# Replacements in a minibinder against Mutator mutT protein

The target is Mutator mutT protein from Negativicutes.

Target sequence: MEFWDIYDSEKRVTGRKMLRNDWHMKPGDYHLTVLALIRDAAGRILITQRKADKEWAPLKWEIPGGGVRAGETSEQAVLREVAEETGLRFAPEQGRCIHTYRSDSPAEQNNYFVDIYEFRGDFTKEDVKIQEDEVESFRLATPQEVRALGEADDFLHYKRLAHVLPEEEA

Starting binder sequence: SREAYERMLQRQLRRAERYERELIEELARMRRRGDNSEDGRRDIRDLEEILRQTREYIREIREELAQ

Here is the predicted structure of the unmutated complex.
Amino acid sequence: MEFWDIYDSEKRVTGRKMLRNDWHMKPGDYHLTVLALIRDAAGRILITQRKADKEWAPLKWEIPGGGVRAGETSEQAVLREVAEETGLRFAPEQGRCIHTYRSDSPAEQNNYFVDIYEFRGDFTKEDVKIQEDEVESFRLATPQEVRALGEADDFLHYKRLAHVLPEEEA
Amino acid sequence: SREAYERMLQRQLRRAERYERELIEELARMRRRGDNSEDGRRDIRDLEEILRQTREYIREIREELAQ
Repeated sequence: MEFWDIYDSEKRVTGRKMLRNDWHMKPGDYHLTVLALIRDAAGRILITQRKADKEWAPLKWEIPGGGVRAGETSEQAVLREVAEETGLRFAPEQGRCIHTYRSDSPAEQNNYFVDIYEFRGDFTKEDVKIQEDEVESFRLATPQEVRALGEADDFLHYKRLAHVLPEEEA
Repeated sequence: SREAYERMLQRQLRRAERYERELIEELARMRRRGDNSEDGRRDIRDLEEILRQTREYIREIREELAQ
């Protein structure tokens, strides 16, 4: 059973909890999600494709991430999600939170903060251990390839990610 | 409009009432399993609090609809 902490509008823990994916949130209550912008030595970004059978956003591309569990820090959660979803293990100092935003969807009863972390490491496609039964495919994409996917409406939450996409390195 | 607002509240009420039933059922399952570990006891307490909060929310929606 997975519980999430509830945060207030100023991103402070309230002491209350919710169940994972509980879309019955009161106005002013928020959960926290983390995303990982994982870059290899060449500056390419690890992206995964959602399964075709997903109810929400099938076949769209995204960066790894997930919900912050009750009692977890944002940093602990992103390290856990990266390891679980990609098999890559980073030390905490290899990652940093580069952007935070808030999404308010009161009609959907789903309000949340998102912390985006950037990681850099020397890894290859062969080092990535994707759970094949959870994702359709993965790739190491240049920032320009990610932009192309986003402009084609093939990248989940692209408008938010676009703020922090690295420029192509020479 | 007032009619659209009331339809939204009715939808939210039905969702909250369904959720309440699911929480009651889950609590019953957890209690029957008899997990006396610290984690098991904590999970029961957390679900009990969520159920209390859900019942309060249901009451609030019903009061708003009665205006």

All structures and outcomes here are computed predictions, with no experimental confirmation.

## D43W

The starting binder is our first working design. Its D43, on helix 2, rests against target F3. With tryptophan there, predicted binding weakens. The mutant has no reliable placement on the target, perhaps because the large indole is hard to fit beside F3. D43 stays.

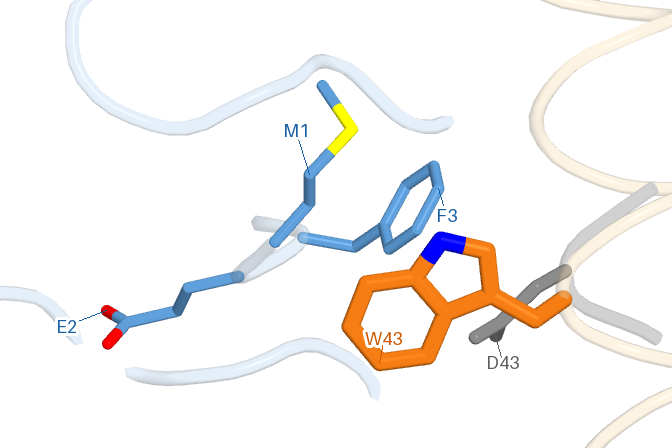
D43W near target M1, E2 and F3, with the old side chain gray, the new one orange and target residues blue. These views use one predicted model apiece and draw its polar contacts as dashes; only those that persist from model to model count as bonds in the text.

## Y19I

Binder Y19, on helix 1, lies against target L19, D22 and H24 and hydrogen-bonds to D22. Swapping in isoleucine is predicted to give a weaker binder. Its position is uncertain, but an isoleucine side chain cannot hydrogen-bond, which may matter beside an aspartate. Y19 stays.

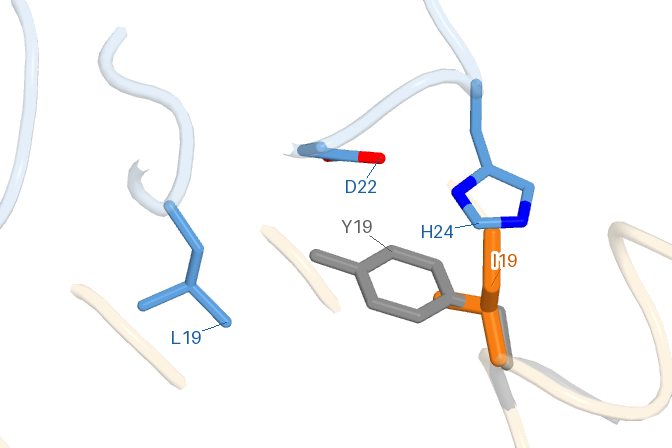
Y19I laid onto the earlier design's pose, with target L19, D22 and H24.

## I50F

Phenylalanine replaces binder I50, which sits on helix 2 against the target's strand residues F3, K17 and M18. Modelled affinity drops sharply, so isoleucine remains. No dependable complex emerges; the rigid ring may be the wrong shape for this surface.

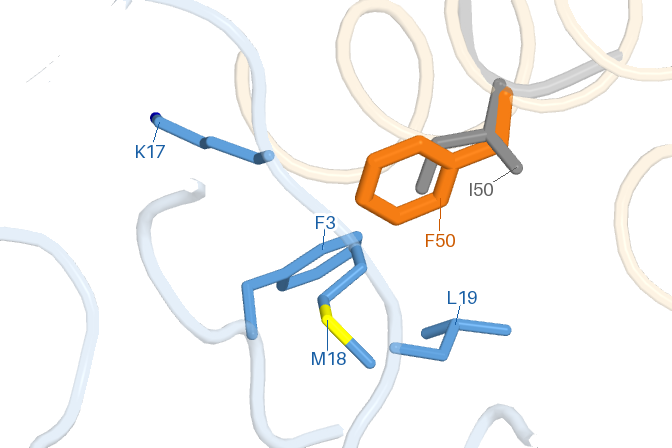
I50F overlaid on the earlier design's pose, with target F3, K17, M18 and L19.

## I50M

The same isoleucine, against target F3, K17 and M18, now becomes methionine. The interaction is expected to be less favoured, and I50 is kept. The binding geometry is unresolved. Since methionine is also nonpolar, hydrophobicity alone seems insufficient here, and isoleucine's compact, branched shape may count.

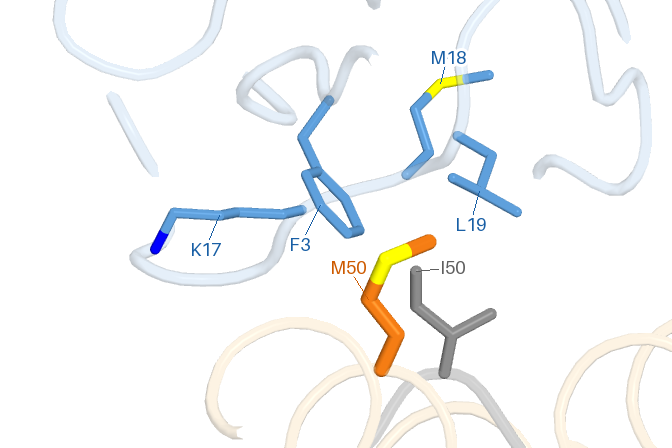
I50M with target F3, K17, M18 and L19.

## Q12Y and R15S

Both replacements fall on helix 1, where binder Q12 touches target Q109, and binder R15 hydrogen-bonds to target Q109 and the backbone of W23. Compared with the working design, this mutant ranks much higher for predicted binding, and both replacements are carried forward.

Y12 leans on target P27, while S15 hydrogen-bonds to target H24 and Q109, including a backbone hydrogen bond with H24. Binder M30 also gains contact with target M1. Aromatic rings pair well with proline, and a small serine may let H24 approach the helix, but neither replacement can be credited alone.

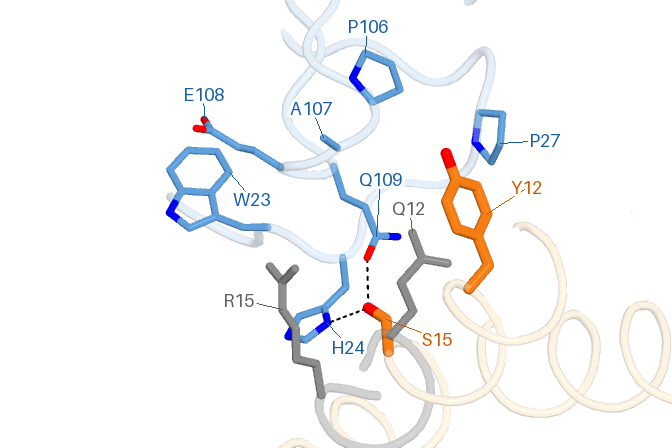
Q12Y and R15S with target W23, H24, P27 and P106 through Q109.

## Y12L, Y19E, I50T and Y57M

In the working design, Y12 meets target P27, Y19 meets target D22 and H24, I50 covers target F3, K17 and M18, and Y57 touches target K26. The mutant is predicted to associate far less readily and is dropped.

It has no trustworthy pose. Lost aromatic surface, an acid near target D22 and a polar group facing the strands are all plausible costs that cannot be separated here.

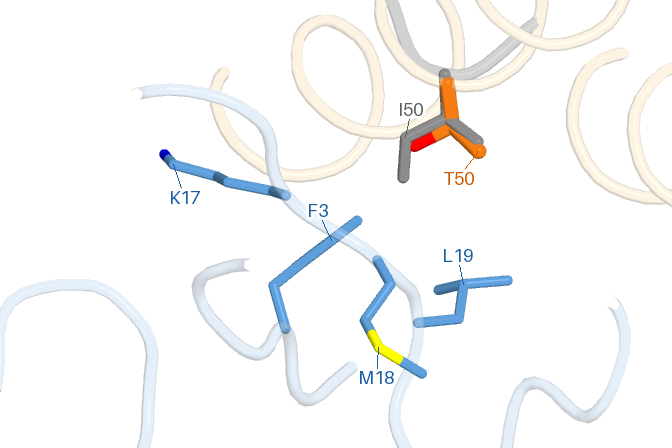
I50T laid onto the earlier design's pose, with target F3, K17, M18 and L19.

## Y12L and S15V

Binder Y12 rests on target P27, and S15 hydrogen-bonds to target H24 and Q109. With leucine and valine in their places, predicted binding weakens greatly, so Y12 and S15 stay. The mutant cannot be placed with confidence. Leucine lacks the ring and valine the hydroxyl, and either loss could be responsible.

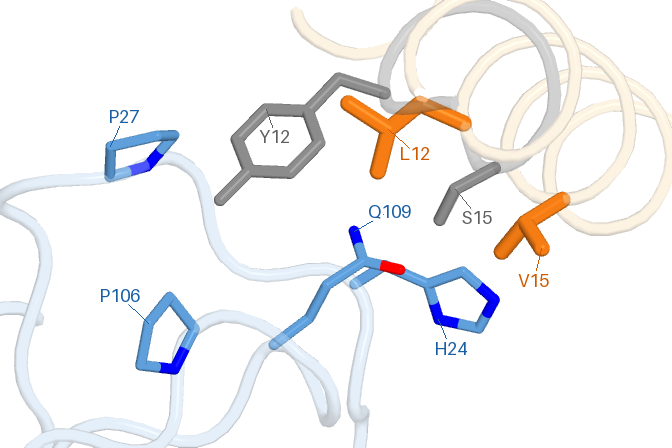
Y12L and S15V with target H24, P27, P106 and Q109.

## E26M

Binder E26, on helix 1, touches target M1. Swapping in methionine is predicted to make a stronger binder, and M26 joins the working design.

M26 reaches target L19 as well as M1, and binder D43 now touches M1 and hydrogen-bonds to its backbone. A flexible, nonpolar side chain probably suits these greasy neighbours better than a carboxylate, which prefers water.

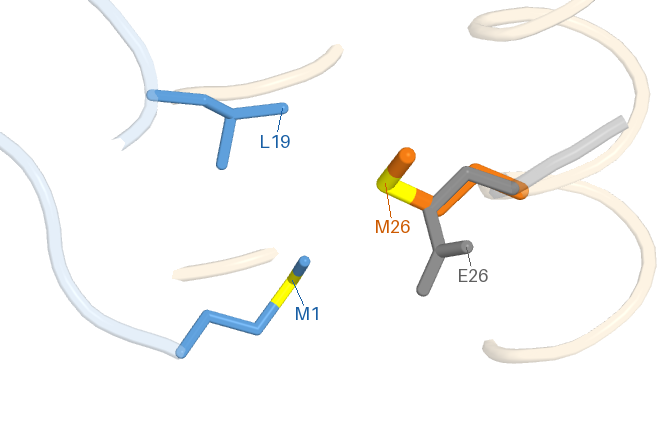
E26M with target M1 and L19.

## Y19E, L23H, M30K and Y57F

Binder Y19 engages target D22 and H24, L23 grazes target L19, M30 touches target M1, and Y57 lies along target K26. Replacing them together lowers modelled affinity steeply, and none is kept.

E19 hydrogen-bonds to target W23 and H24 but brings its negative charge close to D22. H23 hydrogen-bonds to target D22, F57 contacts target H24 and K26, and K30 finds no lasting partner. Hydrogen bonds from binder S15 to target H24, and from Y12 to the target's P106 backbone, disappear. Repulsion and lost contacts probably outweigh the new bonds, though no single cause is isolated.

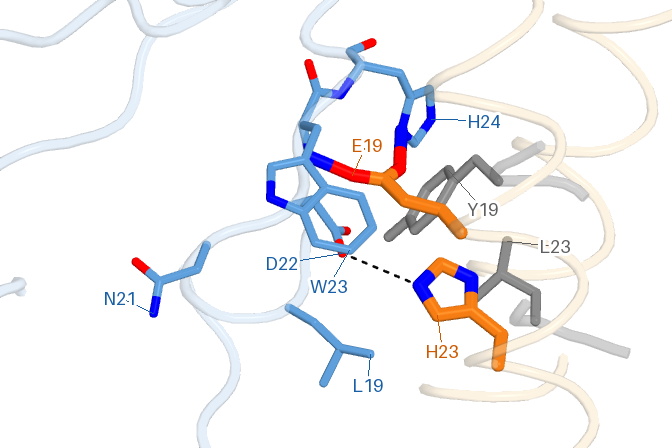
Y19E and L23H with target L19, N21, D22, W23 and H24.

## Y19K

Lysine replaces binder Y19, which touches target D22 and H24 and hydrogen-bonds to D22. The interaction is expected to be more favoured, and K19 is adopted.

K19 keeps both neighbours and forms a salt bridge with D22, the likely source of the gain. Elsewhere, binder E22 gains a hydrogen bond to target H24, while Y12 loses its bond to the backbone of target P106.

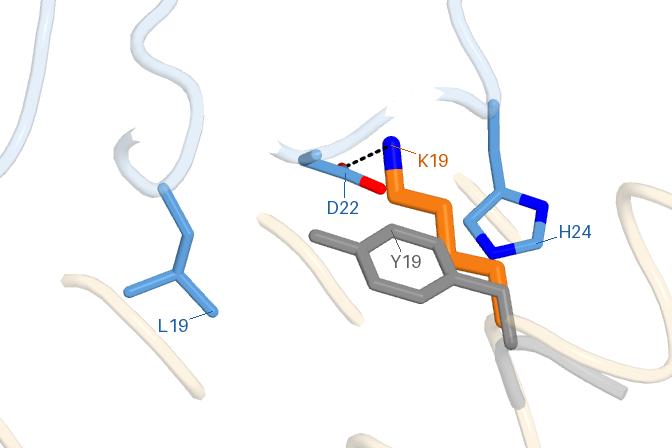
Y19K with target L19, D22 and H24.

## K19L

Binder K19, salt-bridged to target D22 and lying against H24, becomes leucine. This mutant ranks far below the working design for predicted binding, so lysine stays.

Leucine still touches both residues, but the salt bridge goes, as does binder E22's bond to target H24. Y12 regains its bond to target P106. As isoleucine suggested, packing without a polar partner for D22 seems inadequate.

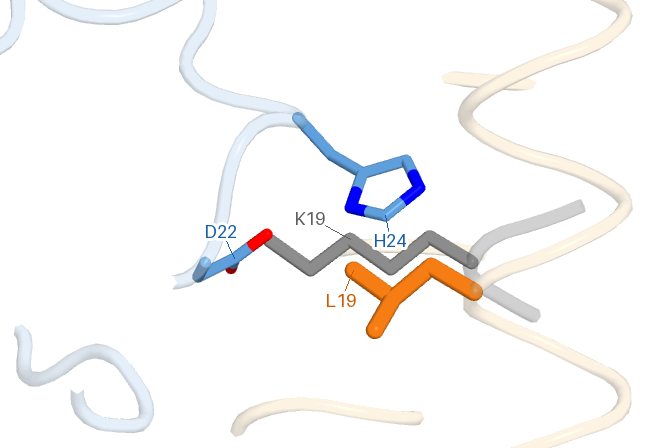
K19L with target D22 and H24.

## L47K

Lysine replaces binder L47, which nestles on helix 2 among target M1, F3 and L19. The mutant is predicted to associate much less readily and is set aside. No reliable pose is found, but burying a charge among nonpolar side chains is a likely penalty.

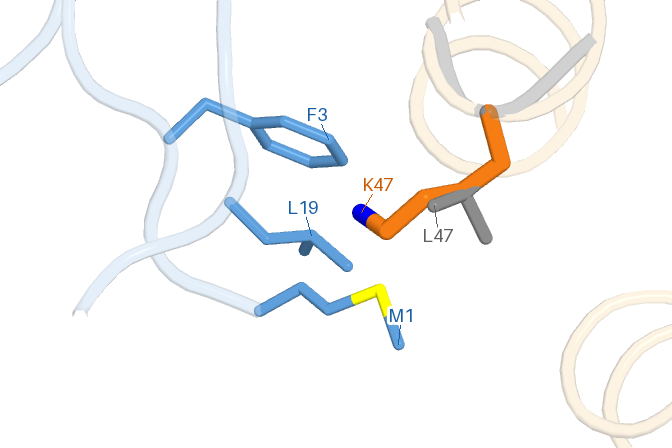
L47K overlaid on the earlier design's pose, with target M1, F3 and L19.

## L47F

The same leucine, against target M1, F3 and L19, becomes phenylalanine. With this replacement, computed binding weakens markedly, and L47 remains.

F47 touches the same residues, but its neighbours let go: binder M26 loses target L19, M30 loses target M1, and D43 loses target F3. The larger ring probably wedges the surfaces apart.

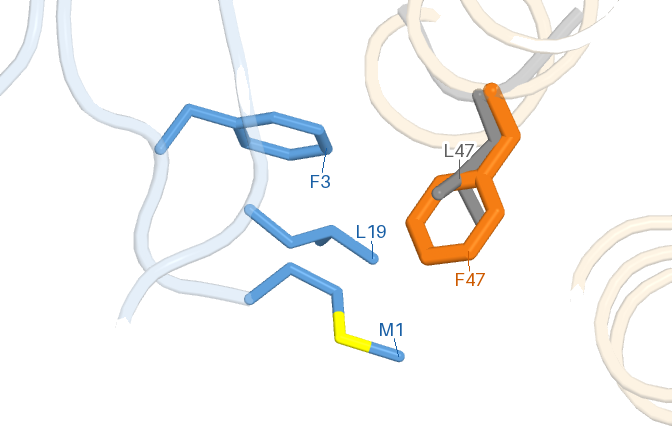
L47F with target M1, F3 and L19.

## K19S

Binder K19 pairs with target D22 and touches H24. Swapping in serine is predicted to leave a weaker binder, so K19 is retained.

S19 hydrogen-bonds to both residues. Binder Y12, T54 and E60 gain polar contacts with target P106, H24 and K26 respectively, while binder S15 and E22 lose their bonds to H24. The rearranged network apparently cannot make up for lysine's charge and reach.

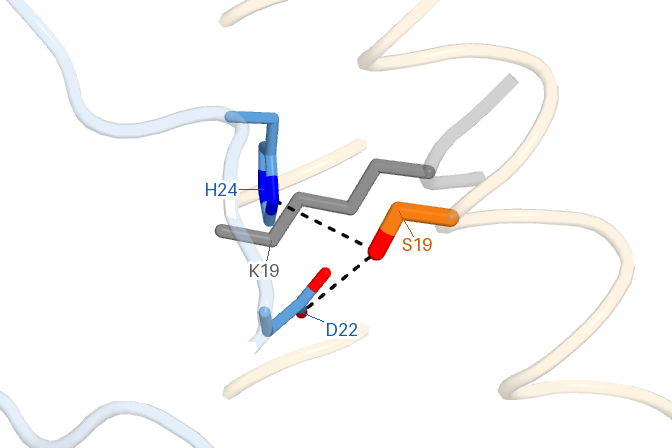
K19S with target D22 and H24.

## D39K, D46T, Q53D and Y57W

On helix 2, binder D39 has no stable target contact, D46 touches target F3 and salt-bridges to K17, Q53 meets target R16, and Y57 meets target K26. Together the replacements raise modelled affinity, and all enter the working design.

K39 hydrogen-bonds to the backbone of target M1. T46 touches F3 and K17 without the salt bridge, D53 stays against R16, and W57 spreads across target M25, K26 and P27. Binder E60 gains a salt bridge to K26, while E22 loses its bond to target H24. The broader ring and new polar contacts may each help, but their shares are unknown.

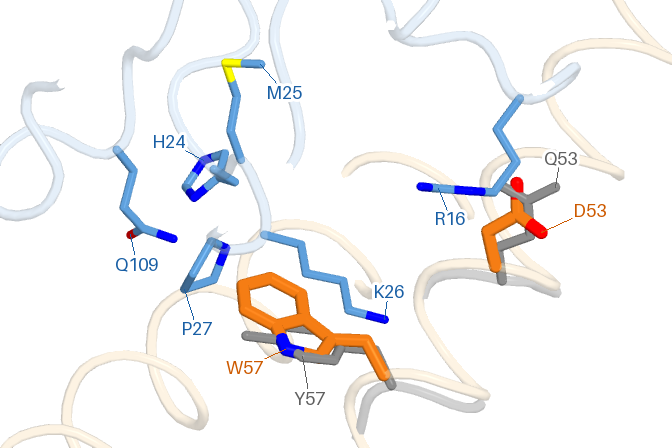
Y57W and Q53D with target R16, H24, M25, K26, P27 and Q109.

## I50F in the updated design

Phenylalanine again replaces binder I50, still against target F3, K17 and M18. The interaction is expected to be strongly disfavoured, and I50 stays.

This time the contacts can be read. F50 adds target L19 and binder E22 regains its bond to target H24, but binder R18, K39 and T46 lose contacts with target H24, M1 and K17 respectively. The extra bulk seems to unsettle the wider interface.

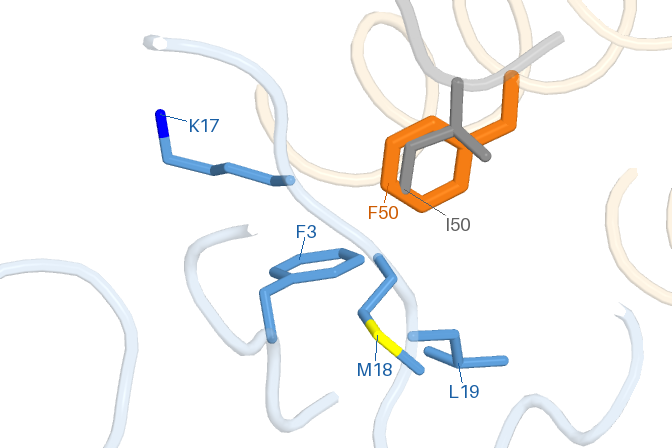
I50F with target F3, K17, M18 and L19.

## Y12F

This replacement removes the hydroxyl from binder Y12, which rests on target P27 and Q109. The mutant ranks about level with the working design for predicted binding, and Y12 is kept. F12 makes the same contacts, suggesting that the ring matters more than the hydroxyl.

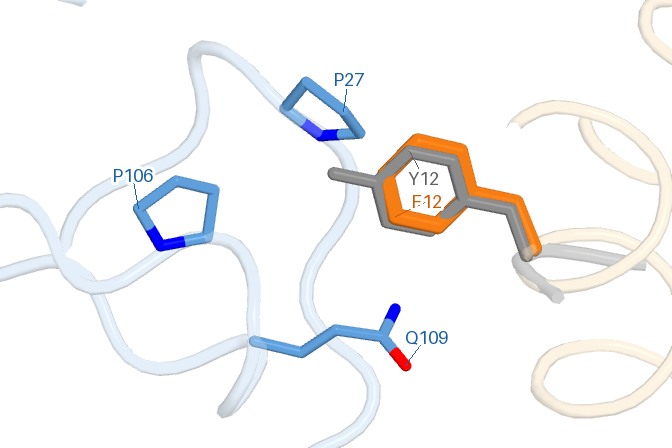
Y12F with target P27, P106 and Q109.

## L47V and I50K

Binder L47 covers target M1, F3 and L19, while I50 covers target F3, K17 and M18. The mutant is predicted to associate far less readily and is discarded. Its placement is unresolved. Valine may leave a gap, and lysine may bury a charge near target K17, but the effects cannot be told apart.

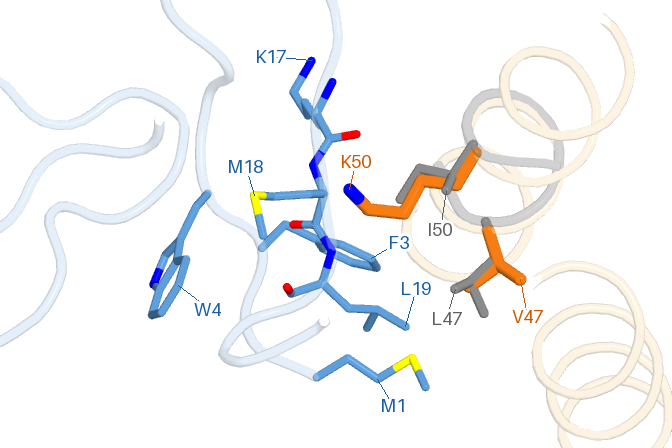
L47V and I50K laid onto the earlier design's pose, with target M1, F3, W4, K17, M18 and L19.

## What this target wants from a binder

The best design carries Q12Y, R15S, Y19K, E26M, D39K, D46T, Q53D and Y57W. Its predicted binding is far better than the starting binder's, and its interface is modelled with confidence.

Final sequence: SREAYERMLQRYLRSAERKERELIEMLARMRRRGDNSEKGRRDIRTLEEILRDTREWIREIREELAQ

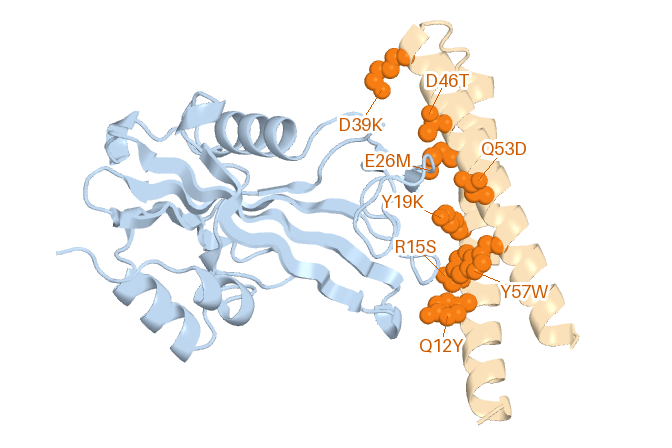
The final complex, with the target pale blue, the binder pale orange and side chains that differ from the start as orange spheres.

The predictions favour a closely fitted nonpolar patch against target M1, F3, M18 and L19: binder L47 and I50, flanked by methionines at 26 and 30. Along the target's loop from D22 to P27, they favour lysine at binder position 19 opposite D22, and an aromatic ring at 12 on P27 together with serine at 15 beside H24. Tryptophan at 57 suits the same loop, though it is supported only as part of a group with K39, T46 and D53.

The predictions argue against phenylalanine or lysine at binder positions 47 and 50, methionine at 50, tryptophan at 43, and aliphatic or probably acidic side chains at 19. They favour an added contact mainly when the packing around it survives.